# Antibody Fv designs against an Enterobacter asburiae fimbrial protein

Target, a fimbrial protein from Enterobacter asburiae: MHGASLEKDVNYTLNCANADESKTLVMRINGSGTTFDDKLLKTSIPELGIKIKADGIDYPVNTDLVMTTSSTKPALKALLVQQSGTHLPTGDFTAAATMTVDYQ

Starting Fv, with heavy (HC) and light (LC) chains each numbered sequentially: VH: QVQLQESGPGLVKPSETLSVTCTVSGGSISDRSASWGWIRQPPGKGLEWIGSIILLKYTYYNPSLKSRVTISVDTSKNQFSLKLSSVTAADTAVYYCARRKHEYTNGVIILEGHGLDHWGQGTLVTVSS VL: DIQMTQSPSTLSASVGDSVTITCRASQSIYDYLAWYQQKPGKAPKLLIYKASTLQSGVPSRFSGSGSGTEFTLTISSLQPDDFATYYCQQYRFDRSTFGQGTKLEIK

A model of the two together, with the target as the first chain:
Amino acid sequence: MHGASLEKDVNYTLNCANADESKTLVMRINGSGTTFDDKLLKTSIPELGIKIKADGIDYPVNTDLVMTTSSTKPALKALLVQQSGTHLPTGDFTAAATMTVDYQ
Amino acid sequence: QVQLQESGPGLVKPSETLSVTCTVSGGSISDRSASWGWIRQPPGKGLEWIGSIILLKYTYYNPSLKSRVTISVDTSKNQFSLKLSSVTAADTAVYYCARRKHEYTNGVIILEGHGLDHWGQGTLVTVSS
Amino acid sequence: DIQMTQSPSTLSASVGDSVTITCRASQSIYDYLAWYQQKPGKAPKLLIYKASTLQSGVPSRFSGSGSGTEFTLTISSLQPDDFATYYCQQYRFDRSTFGQGTKLEIK
């Protein structure tokens, strides 16, 4: 972590006003993976990916996360991950993903 | 230590419903870090995943079987069951139940998972007149 | 659906040999791959999960590698107990699939 990574919150809300408590929810963060580690979200810099964590557990892109309507919604964090053996110039980057949350 | 034991009918007639029950001991079917699955193996052939259940409610089924399969849980008996409707001779197999552990926190499971680390001994179900 | 193709279907080897079994996925499964050993009349036994993580109690002569679409199980210094059928399983998506199996026979 020292000097290499910063965690950022991924802010999101769930509206369960019409939710049936007997149902499960399936969350997925959809996006392109990096070429060096396809569990990481691709950025505009090929050597730079984004790791997502759900309540401190690694949460790969395109992976189902299952919970009930009574579960505390997970805290999502994003961390920058640099491809091993590379150096990044300073500058901006972009990334894109789609979050879906569906009933079972 | 978790142990799984299948019980089934042995023989089922064509067009009827095959039913197999898995009893869990040394652990709980309500373990939120686990999913519970059914796998079958026709004699002399390979393994086929049938379906799994997570958080007592969320079911995943093999698409080739989905229209005929139901997996259910009885928490009072610490059991989960498979029903397969409209059977034919092609459904003759050893039926296994198994457990998979998952990454889990605060009631949330990430379906990254581990392997199927506990299996029952299997029960043969033959579909015949 | 993701198809898993194992090769070879049958492998003959002697005690003391090292062998490699390959499993190919029709699309990327990251490292969500497990290997199982099955002896006649017995349930499968988990050897490796997450492509390369050795299950507790499994001898270190078993090793796994790979990610994405290509995976290998290597058994070094074969013992008599290792002659069995081996299956790979993908579990990345909500629909798991097994390879067709590789029978490892004594030469």

All structures, and all verdicts on whether a mutation helped binding, were computed rather than measured.

## Contacts around target D64 and Q104

Under HC Y60→F, HC L111→F and LC D31→L, trial 1's interface was predicted to weaken. The variant could not be placed reliably on the target. It had given up the HC Y60 hydroxyl that hydrogen-bonded to target D64 and the LC D31 charge that paired with target K39, while enlarging a side chain against target D64 and V66. Any of these could have mattered.

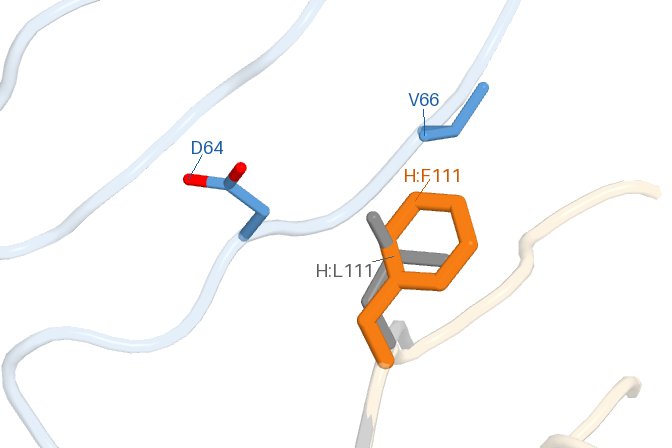
HC L111→F beside target D64 and V66, with the old side chain gray, the new one orange and target residues blue. Only one of the repeated predictions is pictured each time, with dashes for its possible hydrogen bonds; the description keeps to bonds found in a majority of the models.

I'd call LC D94→S, in trial 2, about neutral for predicted binding. The aspartate had only grazed target D64, and serine made no lasting contact. The starting design remained the parent.

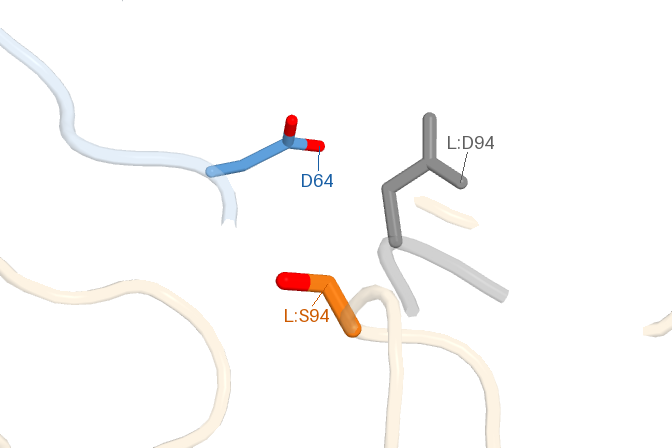
LC D94→S near target D64.

Trial 3, HC T59→S: essentially no change in predicted binding. Threonine had just brushed target Q104 and serine fell short, so the methyl group seemed dispensable. The mutation was not kept.

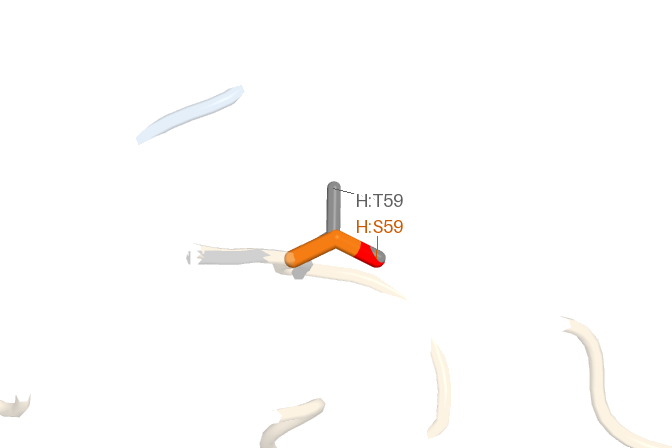
HC T59→S, with the old binder overlaid on the new pose and no target residue near enough to draw.

## CDR-H3 and its neighboring loops

Trial 4's HC I109→T variant was predicted to bind far better than the parent, and replaced it. Both residues made the same backbone-to-backbone hydrogen bond with target V66. The new contacts arose in CDR-H2: HC I54 packed against target V66, HC L55 reached target T24, and HC Y58 hydrogen-bonded to target D102. Threonine keeps the β-branching that suits an extended backbone while being smaller and more polar, which may have let the loops settle closer.

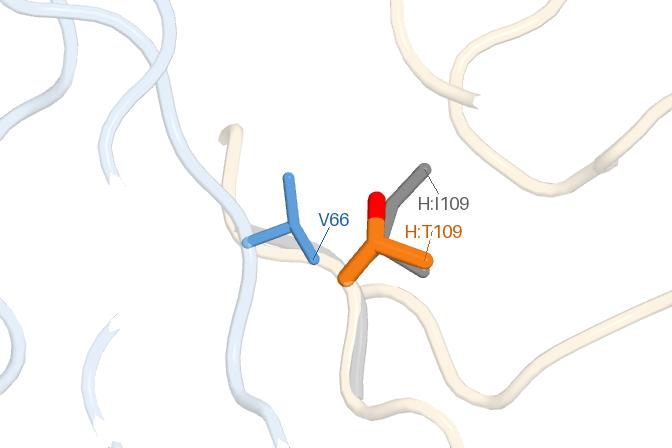
HC I109→T beside target V66.

With HC L55→E, HC T109→S and LC Y30→P in trial 5, the modelled interface became weaker, and the parent stayed. Serine preserved the backbone bond, but HC E55 retained only V66 from leucine's contacts with target T24, V66 and M67. LC P30 likewise touched only D38, where tyrosine had covered target D37, D38 and K39. Thinner packing was a plausible cause, though no one mutation could be blamed.

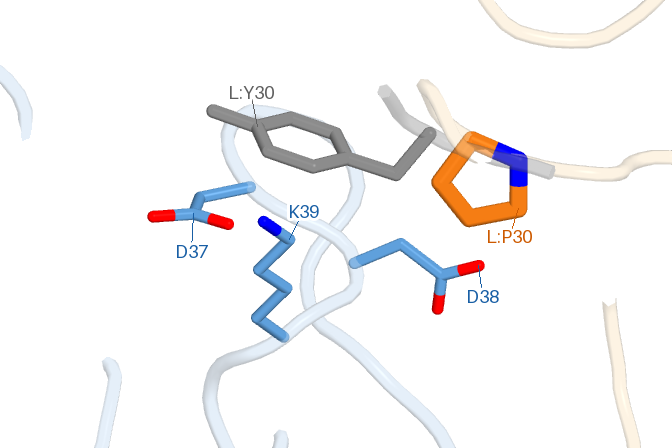
LC Y30→P beside target D37, D38 and K39.

I'd call trial 6's HC S33→A, HC E103→K and HC E112→D a predicted winner, and all three were carried forward. HC position 33 made no lasting contact either way. HC D112 preserved the salt bridge to target K39 and the packing against target P60. HC K103 lightly touched target I57 and D58, where glutamate had brushed only I57. Reversing the charge near acidic D58 may have helped, but was not tested alone.

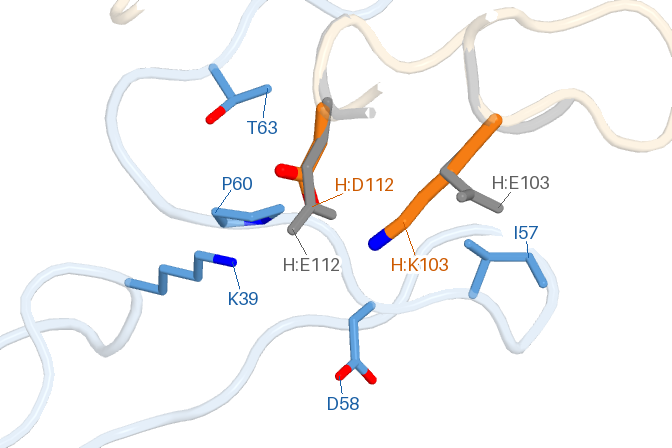
HC E112→D and HC E103→K with target K39, I57, D58, P60 and T63.

## CDR-H2 and the return strand of CDR-H3

Trial 7, HC K57→R: no real change in computed binding, so lysine stayed. Arginine kept the hydrogen bond to the backbone of target S22 and added packing against target S22 and T24. HC L55 meanwhile lost its T24 contact, perhaps cancelling the benefit.

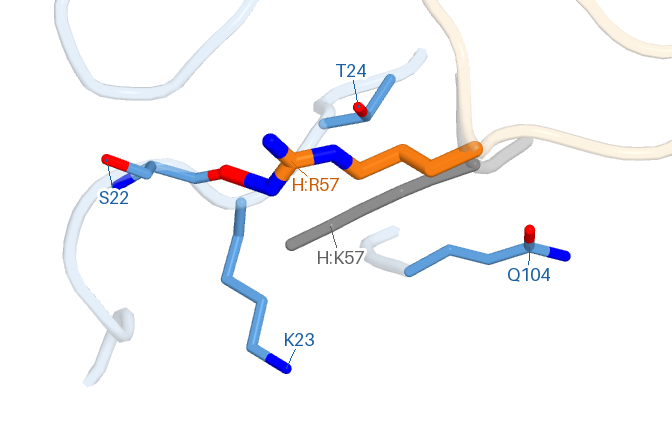
HC K57→R beside target S22, K23, T24 and Q104.

Trial 8's HC L111→R variant was predicted to bind far worse than the parent and was dropped. Arginine kept leucine's backbone bond to target D64 and its packing against target D64 and V66, even adding a salt bridge to D64. However, the binder shifted, with HC I54 and HC L55 both leaving target V66. A charged group beside that hydrophobic valine probably cost more than the ion pair returned.

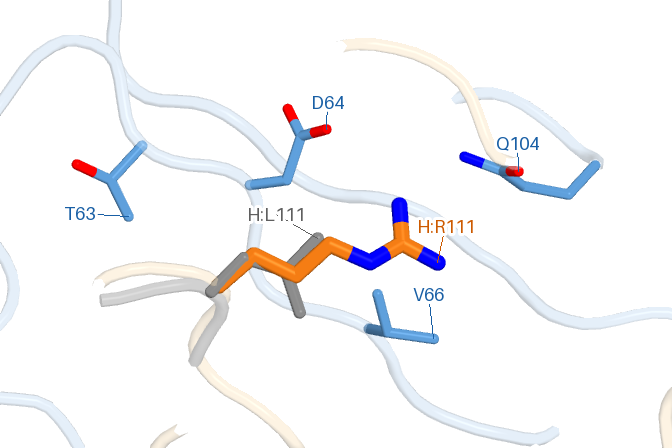
HC L111→R with target T63, D64, V66 and Q104.

Under HC L111→V and LC D31→E, trial 9's interface was predicted to weaken, and neither was kept. Valine held the backbone bond and packing at target D64 but no longer reached target V66. LC E31 still paired with target K39, while HC D112 lost its contacts with target K39 and P60. Either the shorter hydrophobe or the longer acid could have been responsible.

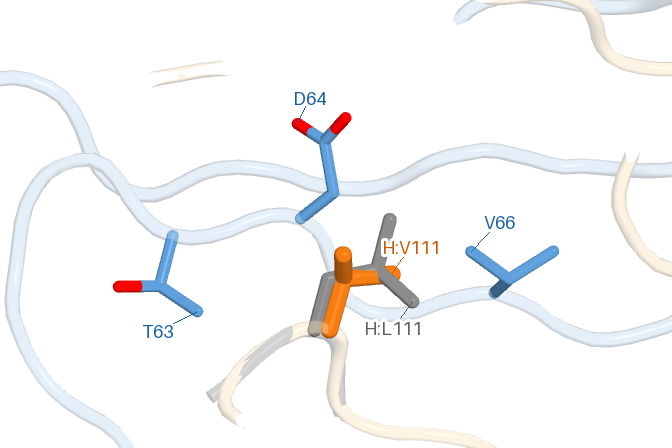
HC L111→V with target T63, D64 and V66.

I'd call HC K101→R with LC I29→V, in trial 10, roughly neutral in the predictions. Both swaps were conservative, and neither position held a contact with the target before or after. The parent was unchanged.

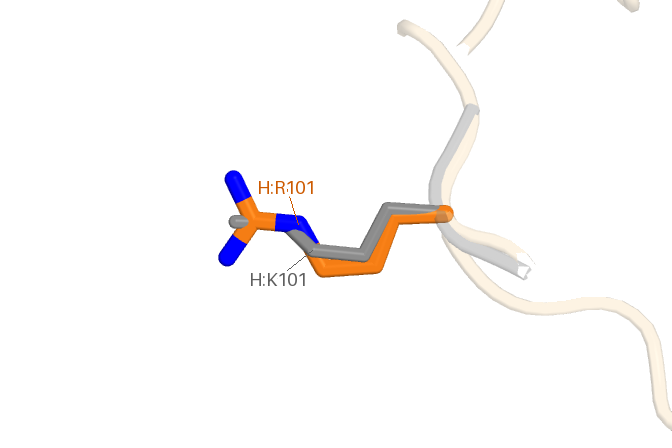
HC K101→R, with no target residue within drawing range.

Trial 11, HC K57→N with LC F93→L: little change in expected binding, so the parent stood. Asparagine traded the hydrogen bond with the target S22 backbone for one with target T24. LC L93 only skimmed target R28 and N62, as phenylalanine had. Both positions appeared tolerant in this pose.

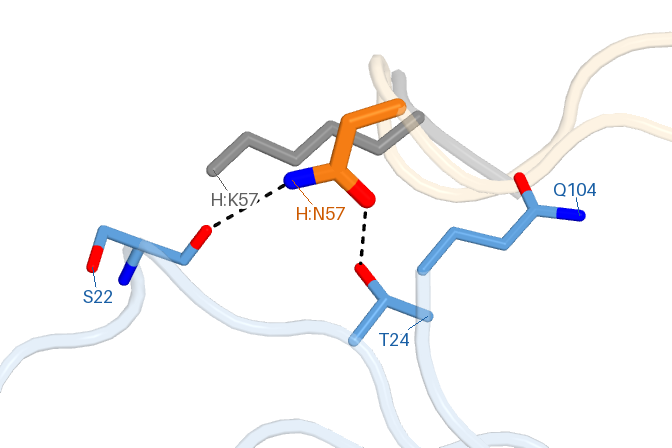
HC K57→N near target S22, T24 and Q104.

Trial 12's variant, HC L55→N with HC L111→Y, was predicted to bind better than the parent and took its place. Tyrosine maintained the backbone bond to target D64 and the packing against target D64 and V66, while asparagine surrendered leucine's contacts with target T24, V66 and M67.

The binder shifted, loosening CDR-H2's hold and engaging the light chain differently. LC Y30 packed against target R28, LC Y32 packed against target D64 and hydrogen-bonded to its backbone, and LC F93 now lay against target V26, D64, V66 and Q104. This aromatic packing may have outweighed the losses, though the two mutations' contributions could not be separated.

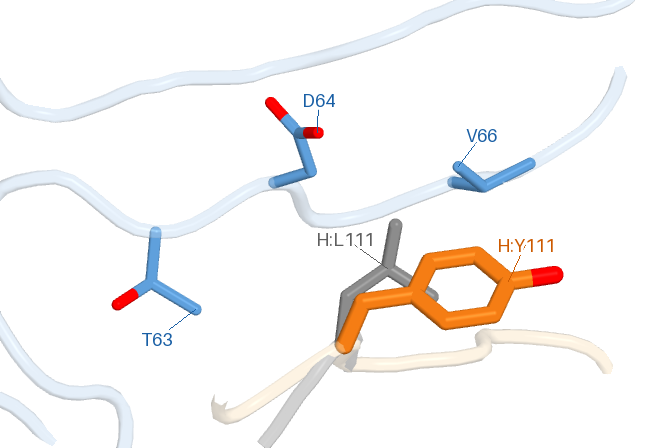
HC L111→Y with target T63, D64 and V66.

## The CDR-H3 tip and the light-chain loops

With HC T105→S and LC F93→R in trial 13, the computed interface became weaker, and the parent was retained. Serine still packed against target I57, although HC K103 lost its contact there. Arginine merely brushed target Y103 and Q104, abandoning the patch that phenylalanine had covered. Losing the ring's packing on two valines seemed the likelier cause.

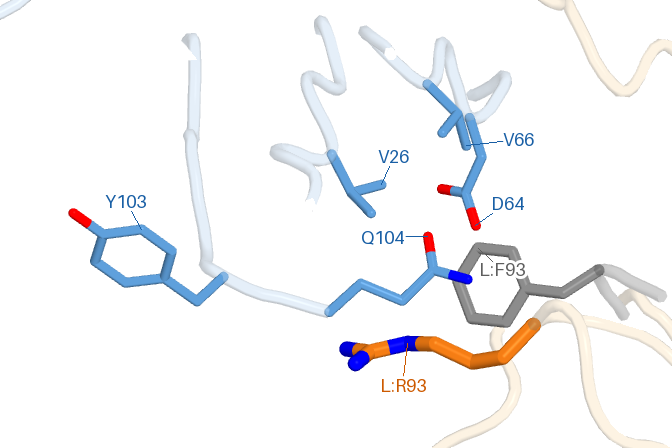
LC F93→R with target V26, D64, V66, Y103 and Q104.

I'd call trial 14's HC I110→Y with LC K50→R a heavy loser for predicted binding, and it was discarded. No dependable pose emerged. Isoleucine had nestled against target I57, Y59 and L65, and lysine had hydrogen-bonded to the backbone of target N62. Tyrosine may have been too bulky for that hydrophobic site, but arginine could also have contributed.

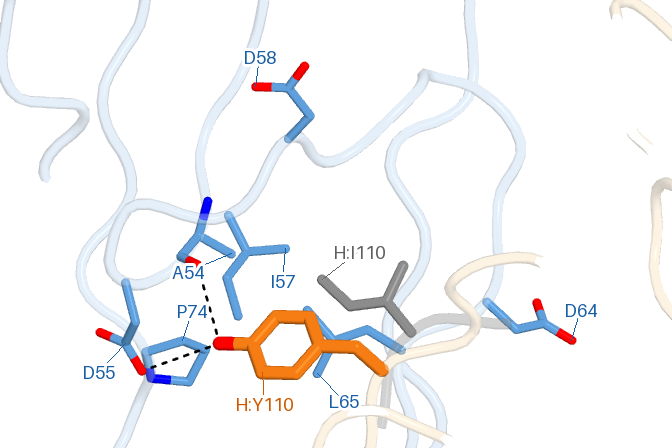
HC I110→Y among target A54, D55, I57, D58, D64, L65 and P74.

Trial 15, HC G107→F with LC Y32→H: a far worse predicted binder, also discarded. Its placement on the target was too uncertain to read contacts from. Glycine had lain lightly against target V66, M67 and S71, where a ring might have crowded the loop. Histidine probably could not reproduce LC Y32's hydrogen bond to the target D64 backbone.

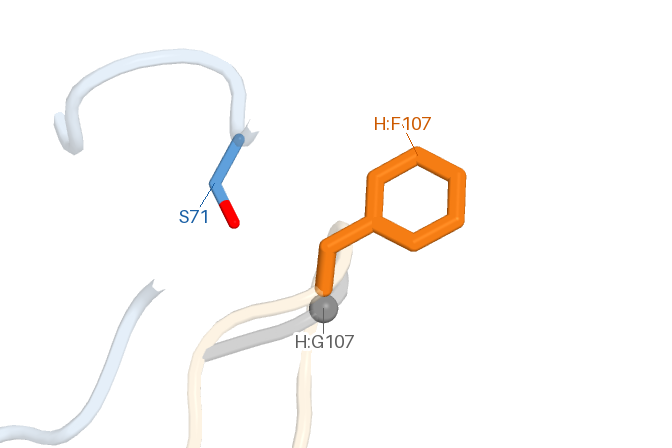
HC G107→F near target S71.

Trial 16's variant, HC G107→Q with LC F93→T, was predicted to bind far worse than the parent and was rejected. Where glycine had made only glancing contact, glutamine hydrogen-bonded to target D55 and, through its backbone, to target T68. Threonine lost all of phenylalanine's packing, however, and as the binder shifted, LC Y30 left target R28 and LC Y32 left target D64. The new hydrogen bonds apparently could not offset the lost aromatic contacts.

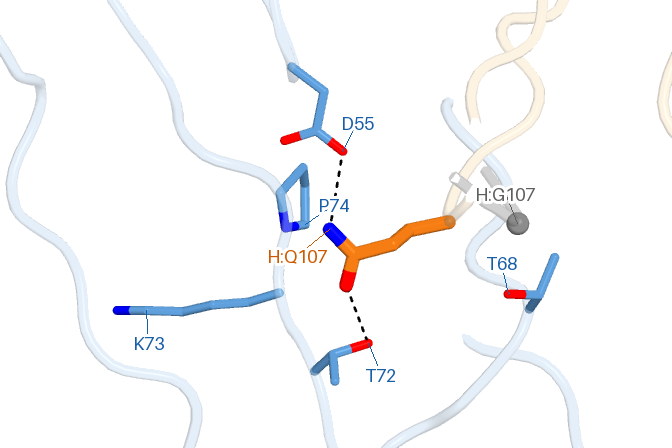
HC G107→Q with target D55, T68, T72, K73 and P74.

## The interface as a whole

The best design came from trial 12 and carried HC S33→A, L55→N, E103→K, I109→T, L111→Y and E112→D. It was predicted to bind far better than the start, with a confidently modelled interface.

Final Fv: VH: QVQLQESGPGLVKPSETLSVTCTVSGGSISDRAASWGWIRQPPGKGLEWIGSIINLKYTYYNPSLKSRVTISVDTSKNQFSLKLSSVTAADTAVYYCARRKHKYTNGVTIYDGHGLDHWGQGTLVTVSS VL: DIQMTQSPSTLSASVGDSVTITCRASQSIYDYLAWYQQKPGKAPKLLIYKASTLQSGVPSRFSGSGSGTEFTLTISSLQPDDFATYYCQQYRFDRSTFGQGTKLEIK

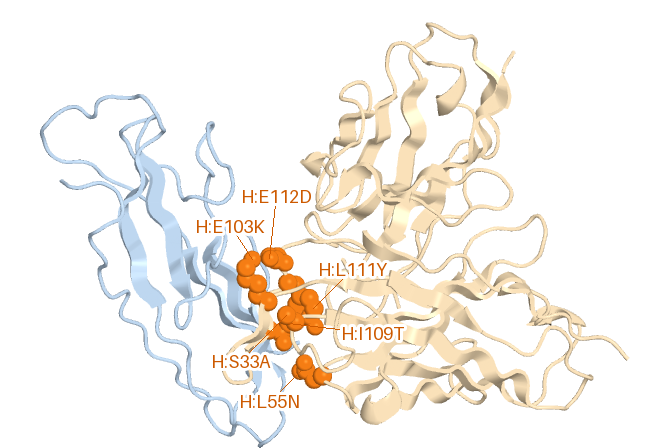
The final complex, with the target pale blue, the binder pale orange and side chains that differ from the start as orange spheres.

The predictions favored a CDR-H3 paired backbone to backbone with the target, HC 109 with V66 and HC 111 with D64. Threonine at HC 109 was the only improvement isolated to a single mutation. HC 111 appeared to want an uncharged side chain large enough to reach target V66, such as leucine, or tyrosine alongside HC N55. Beside these, aliphatic HC I110 packed against target I57, Y59 and L65, HC V108 against target L65 and P74, and HC K103 and HC T105 against target I57.

On the light chain, the final model favored aromatics: Y30 against target R28, Y32 against target D64, and F93 across target V26, D64, V66 and Q104. LC R92 supplied a salt bridge to target D64, despite sitting near the like-charged target R28, and LC K50 bonded to the target N62 backbone.

The predictions argued most directly against arginine at HC 111. On the weaker evidence of combined mutations, they also disfavored bulk at HC 107 or HC 110, histidine at LC 32, and polar replacements for LC F93 once it was engaged. An added salt bridge or hydrogen bond did not rescue predicted binding when the packing around target V66 was lost.